# Tuning a nanobody against a ribonuclease P protein

The target was the protein component of ribonuclease P from Spirochaetaceae, or possibly one domain of it. This enzyme trims precursors of transfer RNA.

Target sequence: MKENLTKNERLGKKSDLNRIFANGNTSKCYGAKILFLKSSLTYSRFAITIVRKFGNAVERNYTKRIFREFFRKQKFSIKESYDIVFVVYPGDFSYQNRLEQFNLLIKRANLVKSH

Starting nanobody: QVQLQESGGGLVQAGGSLRLSCAASGRNTDNLVIGWFRQAPGKEREFVAAIDLILGRTKYVDSVKGRFTISRDNSKNTVYLEMNSLKPEDTAVYYCGAEYFPDDGLISLNAISYWGQGTQVTVSS

Modelled complex:
């Protein structure tokens, strides 16, 4: 199966995001936080939210792109049937720092599949 | 699930001051952008000021810059609008509005998911 994010795997609706922020479980680390909520779908959905004060448009688009890539590459190891939102805070964070943030948050949220 | 409660409205003479409060309750309120809006009789509701509760960044409509100050309390999810040098054209019902991480920072009314009930501000000439 390809590592692409399909249209159905995106959280784009404002009502979905509000539901997750209003009701979701939360874990955080330095520089980022995850919100997650069990859904009735058979697959998980993903979104990234970047604080408006964060960099210029190029920096924001790059950060969104790398988090989407992290999810895309790991989605078969992540539990199904969750709506997942990453909140990314500003800071001098490398690609490797952001990958560590992603992995730590998925682990803290208990979203890694069991064997 | 997010609830907003305004207070602090009233009647004041032109040139006077008022302080409005908005108390937010609910989950993940630190991810809210909270703003003040106003609606004068016969007019559409308009943006006044907003504050990002994560980073504390503020934004104002031009007509209130230098006269109004939006702020937040350090340990509670309460936002204040300090209104100085009030003018008769500031007369309106003032509403607290909030949204989780709006793309436009609450400038558009369509971005708002949560509204308070409003508080009347009347500025006499």
């Amino acid at each position: 199966m390809k590592e692409n994010l399909t249209k159905n795997e995106r959280l784009g609706k404002k009502s979905d995001l509000n539901r997750i922020f209003a009701n979701g479980n939360t874990s955080k680390c330095y520089g980022a936080k995850i919100l997650f909520l069990k859904s009735s779908l058979t697959y998980s959905r993903f979104a990234i939210t970047i604080v408006r004060k964060f960099g210029n448009a190029v920096e924001r688009n790059y950060t969104k792109r790398i988090f989407r890539e992290f999810f895309r590459k790991q989605k078969f190891s992540i539990k199904e049937s969750y709506d997942i939102v990453f909140v990314v805070y500003p800071g001098d964070f490398s690609y490797q720092n952001r990958l560590e943030q992603f992995n730590l948050l998925i682990k803290r949220a208990n979203l890694v599949k069991s064997h | 699930q997010v609830q907003l409660q305004e207070s602090g409205g009233g009647l004041v003479q032109a040139g006077g001051s008022l302080r409005l409060s908005c108390a937010a309750s609910g989950r993940n309120t630190d991810n809210l952008v909270i703003g003040w809006f106003r609606q004068a009789p016969g007019k559409e509701r308009e943006f006044v000021a907003a504050i990002d509760l994560i980073l504390g960044r503020t934004k104002y409509v031009d007509s209130v810059k230098g006269r109004f100050t939006i702020s937040r309390d350090n340990s509670k999810n309460t936002v204040y609008l300090e209104m100085n040098s009030l003018k008769p054209e500031d007369t309106a019902v003032y509403y607290c509005g909030a949204e989780y991480f709006p793309d436009d920072g609450l400038i558009s009314l369509n971005a708002i998911s949560y509204w308070g009930q409003g508080t009347q501000v009347t500025v006499s000439s």

The site spanned a target helix carrying K14, N18, F21 and A22, neighbouring strands, and a loop containing V51, R52 and K53. The nanobody met it with all three binding loops, CDR1, CDR2 and CDR3. Residues are numbered sequentially along each chain, without an antibody numbering scheme.

All structures and binding outcomes here were computed rather than measured. Each candidate added mutations to the running best, initially the starting nanobody, and was compared with it.

## Candidate 1: D52→R + Y100→W

Binder D52 in CDR2 had no stable contact, while Y100 in CDR3 lay against target N18, F21 and A22. The pair likely made the nanobody a tighter binder, and this candidate became the running best.

The new arginine reached target V51, and W100 covered the same helix residues as the tyrosine. Some contacts from binder R27 and E99 were lost. A larger ring may have covered the helix better, and removing an acid may have helped, but the two contributions could not be separated.

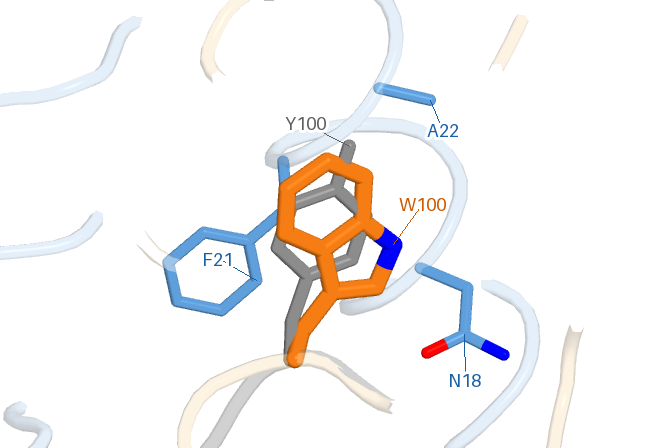
Y100→W beside target N18, F21 and A22, with the old side chain gray, the new one orange and target residues blue. These views use one predicted model apiece and draw its polar contacts as dashes; the text follows the consensus of the predictions, so the two can differ.

## Candidate 2: N28→P + D104→E

Binder N28 in CDR1 hydrogen-bonded to target T26 and the backbone of F21 and G24. In CDR3, the backbone of D104 bonded to target R52. Predicted binding moved steeply downward, and the pair was discarded.

No reliable bound structure emerged. Proline has neither asparagine's side-chain amide nor a backbone NH, making it the likelier cause, although the longer acid at 104 may have contributed.

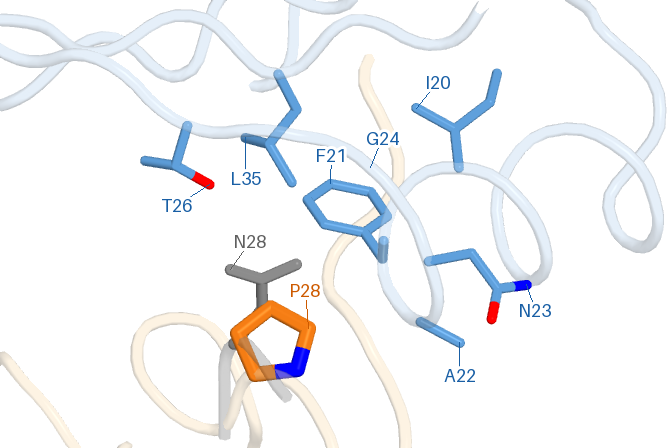
N28→P near target F21, G24 and T26, with the two designs overlaid.

## Candidate 3: D103→Q + S113→N

In CDR3, D103 formed a salt bridge with target K64, and S113 hydrogen-bonded to target N18. These mutations weakened predicted binding and were not kept.

Q103 settled against target L17 and T49, while N113 only grazed N18. Binder L106 gained a contact with target R52, but the salt bridge from binder D30 to target K33 disappeared, as did hydrogen bonds from N28 and A111. The new packing apparently could not repay the lost polar interactions.

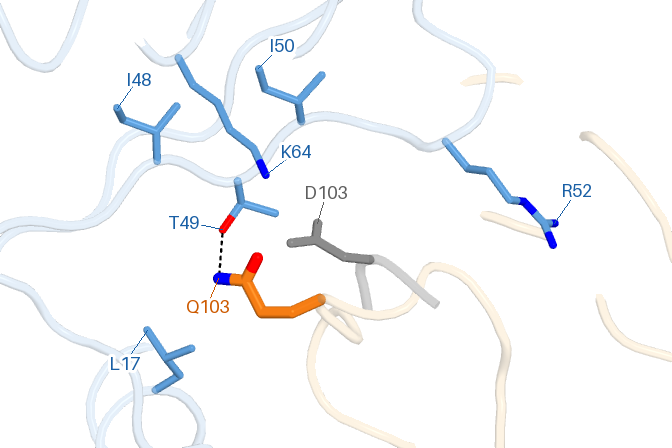
D103→Q among target L17, T49, R52 and K64.

## Candidate 4: W100→V

The binder's tryptophan rested on the target helix at N18, F21 and A22. Judged against the running best, valine conferred greatly diminished predicted binding, so tryptophan stayed.

The model could not place this candidate with confidence. Valine is hydrophobic but short and branched, which suggests that this patch needed the reach and flat face of a ring.

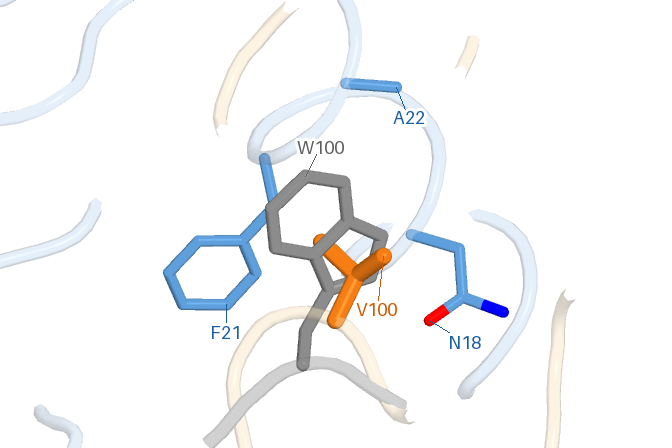
W100→V beside target N18, F21 and A22, with the two designs overlaid.

## Candidate 5: S113→P

Binder S113 supplied a hydrogen bond to target N18. Proline likely made the nanobody a far looser binder and was rejected.

The bound arrangement became uncertain. Proline removes the hydroxyl and restricts the backbone, so it may have both broken the bond and distorted the end of CDR3.

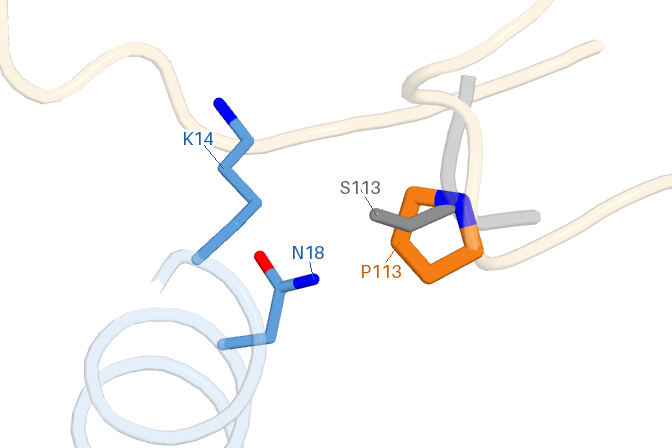
S113→P near target K14 and N18.

## Candidate 6: R27→K + D103→Y

Binder R27 in CDR1 hydrogen-bonded to the backbone of target N23 and G24, and D103 paired with target K64. The computed direction of binding was sharply downward, leaving the running best in place.

There was no dependable complex to inspect. Lysine keeps the charge but lacks arginine's spread of hydrogen-bond donors, and tyrosine cannot form the salt bridge. Either loss might have been responsible.

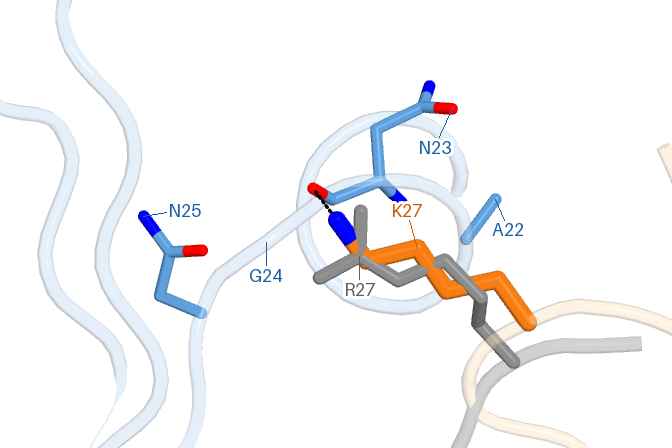
R27→K beside target A22, N23, G24 and N25.

## Candidate 7: I112→D + S113→N

Binder I112 in CDR3 only brushed target K14, while its neighbour S113 bonded to target N18. The pair greatly weakened modelled binding and was set aside.

No convincing pose was found. An acid near K14 might seem attractive, but the isoleucine may have been supporting the nanobody's own loop. Asparagine at 113 had also appeared in candidate 3, though never alone.

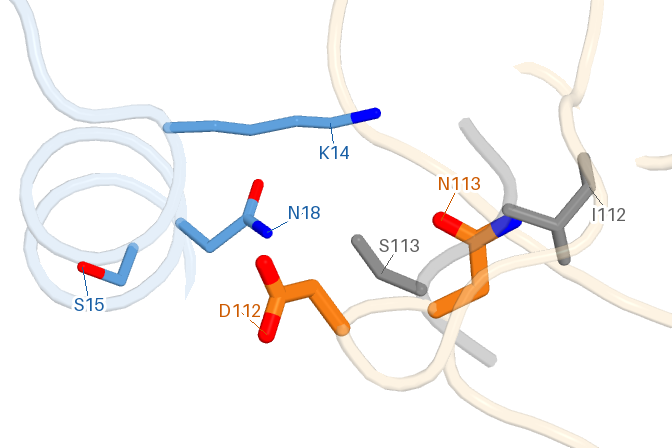
I112→D + S113→N near target K14, S15 and N18.

## Candidate 8: W100→R

This mutation replaced the binder ring covering target N18, F21 and A22. Against the running best, arginine conferred much poorer predicted binding and was not adopted.

The candidate had no well-defined placement on the target. Arginine is long, but also flexible and charged. Together with the valine result, this suggested that neither length nor hydrophobicity alone could replace an aromatic ring.

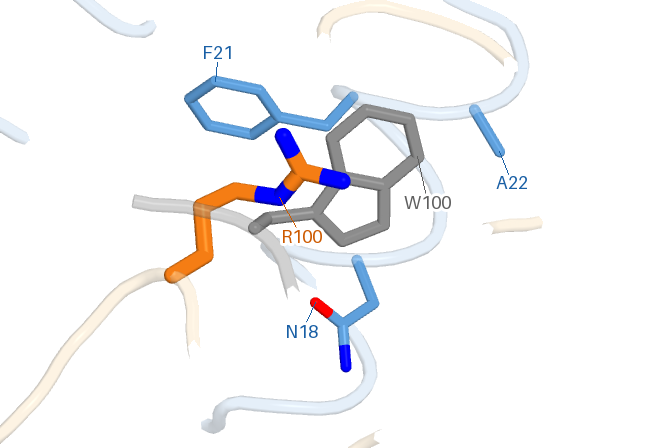
W100→R beside target N18, F21 and A22.

## Candidate 9: I54→V + S113→Y + Y114→H

Binder I54 in CDR2 packed against target V51 and Y89. In CDR3, S113 bonded to target N18, and Y114 lightly touched target A22. The trio likely made a much looser binder, and the running best stood.

The complex could not be modelled reliably. Valine may have thinned the hydrophobic contact, or tyrosine may have crowded the serine's space, but no single mutation could be blamed.

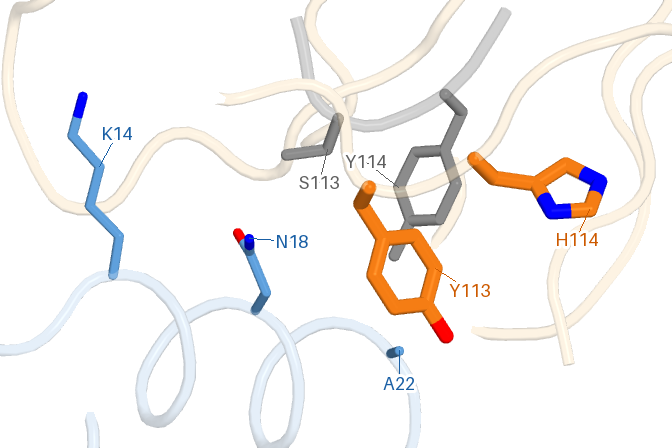
S113→Y + Y114→H near target K14, N18 and A22.

## Candidate 10: R52→D + E99→F + W100→Y

Binder R52 touched target V51, E99 in CDR3 formed a salt bridge with target K14, and W100 covered the helix. Predicted binding fell steeply, so all three mutations were dropped.

No trustworthy pose remained. Two mutations restored starting residues, making this candidate the starting nanobody with E99→F. Besides surrendering the earlier gain, it probably suffered from placing a nonpolar ring where an acid had met K14.

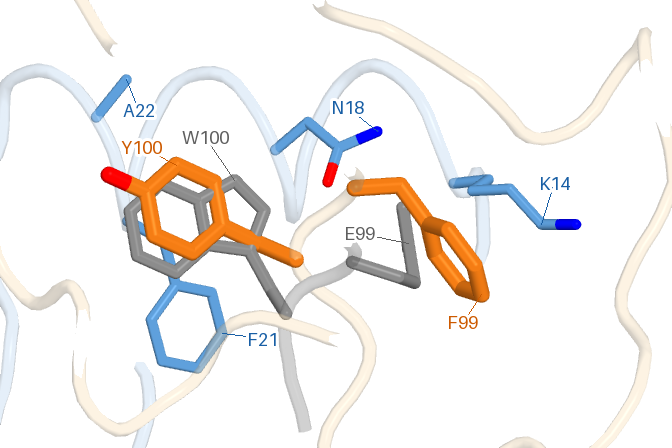
E99→F + W100→Y beside target K14, N18, F21 and A22.

## Candidate 11: N28→D + R52→L + N110→S

Binder N28 bonded to target F21, G24 and T26, binder R52 lay against target V51, and N110 in CDR3 skimmed target K14. The combination severely weakened computed binding and was discarded.

Its position on the target was unresolved. Aspartate resembles asparagine in shape, but its side chain cannot donate hydrogen bonds to backbone carbonyls. That was a plausible cause, although the other mutations were not tested separately.

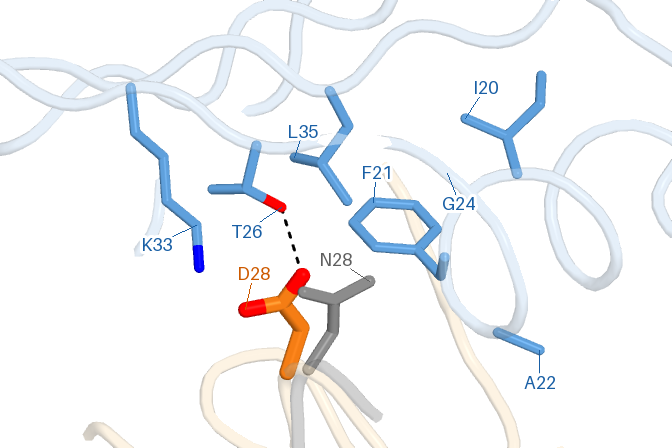
N28→D among target F21, G24, T26 and K33.

## Candidate 12: D103→K + I112→E

Binder D103 paired with target K64, and I112 made marginal contact with target K14. Compared with the running best, these mutations conferred far weaker predicted binding and were not retained.

The model offered no secure binding mode. Lysine at 103 would put a positive charge near K64, probably turning attraction into repulsion. The acid at 112 may have added to the cost.

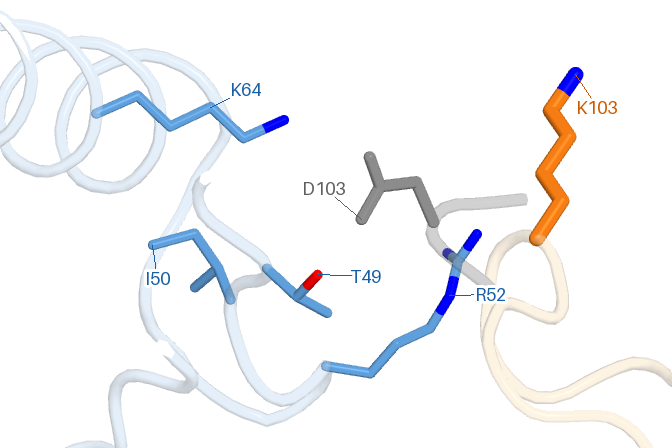
D103→K near target T49, R52 and K64, with the two designs overlaid.

## Candidate 13: R57→S

Binder R57 in CDR2 leaned against target K53. Serine likely made the nanobody a tighter binder, and this candidate became the running best.

S57 kept the K53 contact, touched target F54 and hydrogen-bonded to its backbone. Binder R52 also reached F54, while L55 gained target R52 and lost target P90. Replacing a long, positive side chain with a small, neutral one probably let CDR2 sit more comfortably against this basic loop.

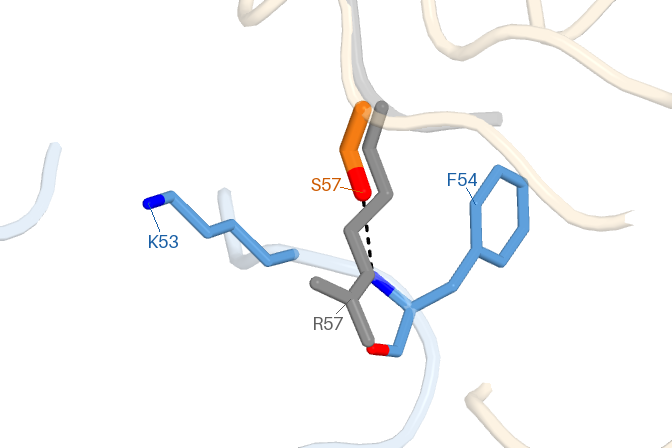
R57→S beside target K53 and F54.

## Candidate 14: R52→S + E99→A

Binder R52 now packed against target F54 and hydrogen-bonded to the backbone of target R52. Binder E99 held its salt bridge with target K14. Modelled binding turned sharply downward, and both original residues stayed.

Neither short replacement kept a stable contact, and the nanobody shifted. Binder D103 took up target K14, N28 traded target T26 and L35 for A22, and I54 lost target V51. Removing two separate anchors probably allowed the slip.

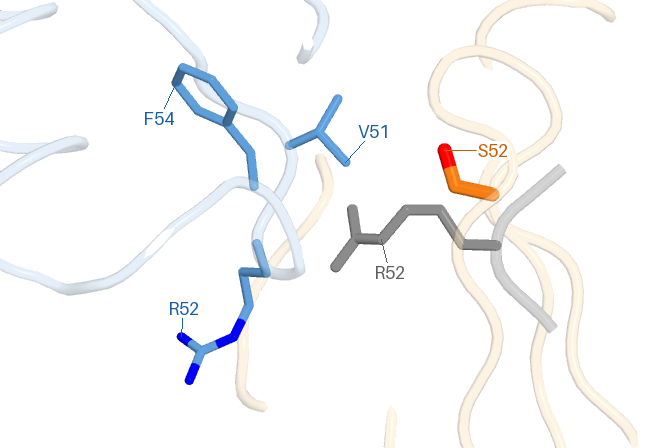
R52→S in the binder, near target V51, R52 and F54.

## Candidate 15: F101→D + P102→F + S108→T

In CDR3, F101 packed against target F21, T49, V51 and V87, whereas P102 and S108 had no lasting contacts. The three mutations strengthened predicted binding and were carried forward as the running best.

D101 made only light contact with F21 and T49, but F102 nestled among target L17, F21, A47, I48 and T49. The backbone of binder D103 gained a hydrogen bond to T49, and T108 stayed off the target. In effect, the ring moved one position along the loop, where it seemed to fit better between helix and strand. The gain belonged to the set as a whole.

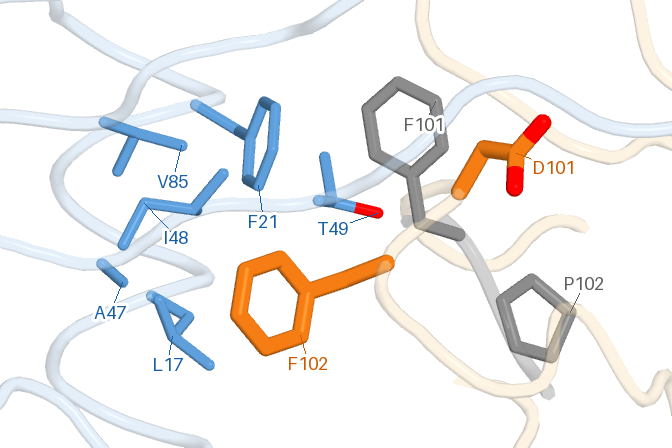
F101→D + P102→F near target L17, F21, A47, I48 and T49, with the two designs overlaid.

## Candidate 16: W100→Y + F102→A

Binder W100 covered target N18, F21 and A22, and F102 filled the space between helix and strand. Judged against the running best, the pair conferred greatly diminished predicted binding and was rejected.

Y100 touched the same helix residues, but A102 scarcely reached L17 and T49. Binder E99 regained a bond to target N18, while R27, N28 and A50 each lost a contact. Emptying the pocket was probably the larger cost, though tyrosine may have contributed.

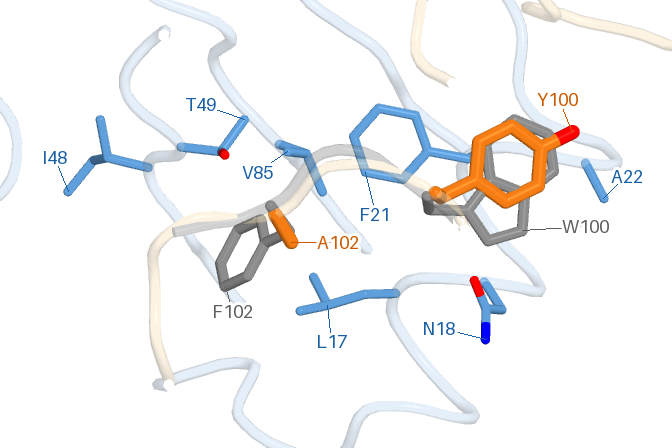
W100→Y + F102→A among target L17, N18, F21, A22 and T49.

## The overall best design

Candidate 15 finished as the best, carrying D52→R + R57→S + Y100→W + F101→D + P102→F + S108→T. Its interface was modelled with confidence, and its predicted binding was far better than that of the starting nanobody.

Final nanobody: QVQLQESGGGLVQAGGSLRLSCAASGRNTDNLVIGWFRQAPGKEREFVAAIRLILGSTKYVDSVKGRFTISRDNSKNTVYLEMNSLKPEDTAVYYCGAEWDFDDGLITLNAISYWGQGTQVTVSS

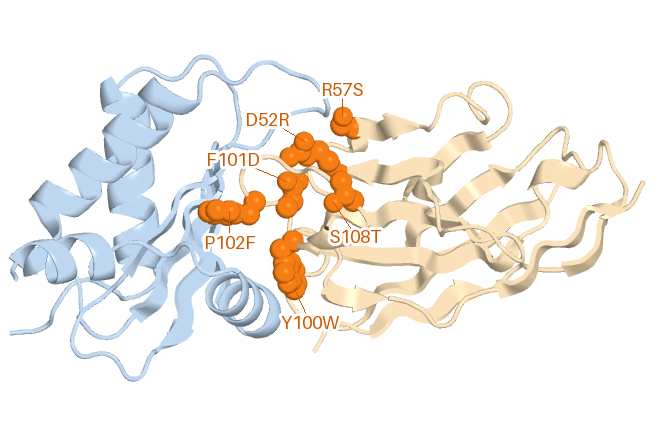
The final complex, with the target pale blue, the binder pale orange and side chains that differ from the start as orange spheres.

## What this target wants from a binder

The predictions favored two aromatic side chains in CDR3: tryptophan at 100 over target N18, F21 and A22, and phenylalanine at 102 between L17, F21 and the A47–T49 strand. Around them, the favored design kept acids opposite lysines, with binder D30, E99 and D103 facing target K33, K14 and K64. A small hydroxyl at 113 met target N18.

In CDR1, the predictions favored keeping the hydrogen-bond donors R27 and N28 against the target's F21–T26 stretch. In CDR2, they favored arginine at 52, hydrophobic I54 and L55 near target V51, and serine at 57 beside target K53 and F54.

The clearest things to avoid, each predicted to be costly alone, were valine or arginine at 100 and proline at 113. Combined mutations also argued, less directly, against shrinking 52 or 102, removing the acids at 99 and 103, replacing N28, or putting an acid at 112.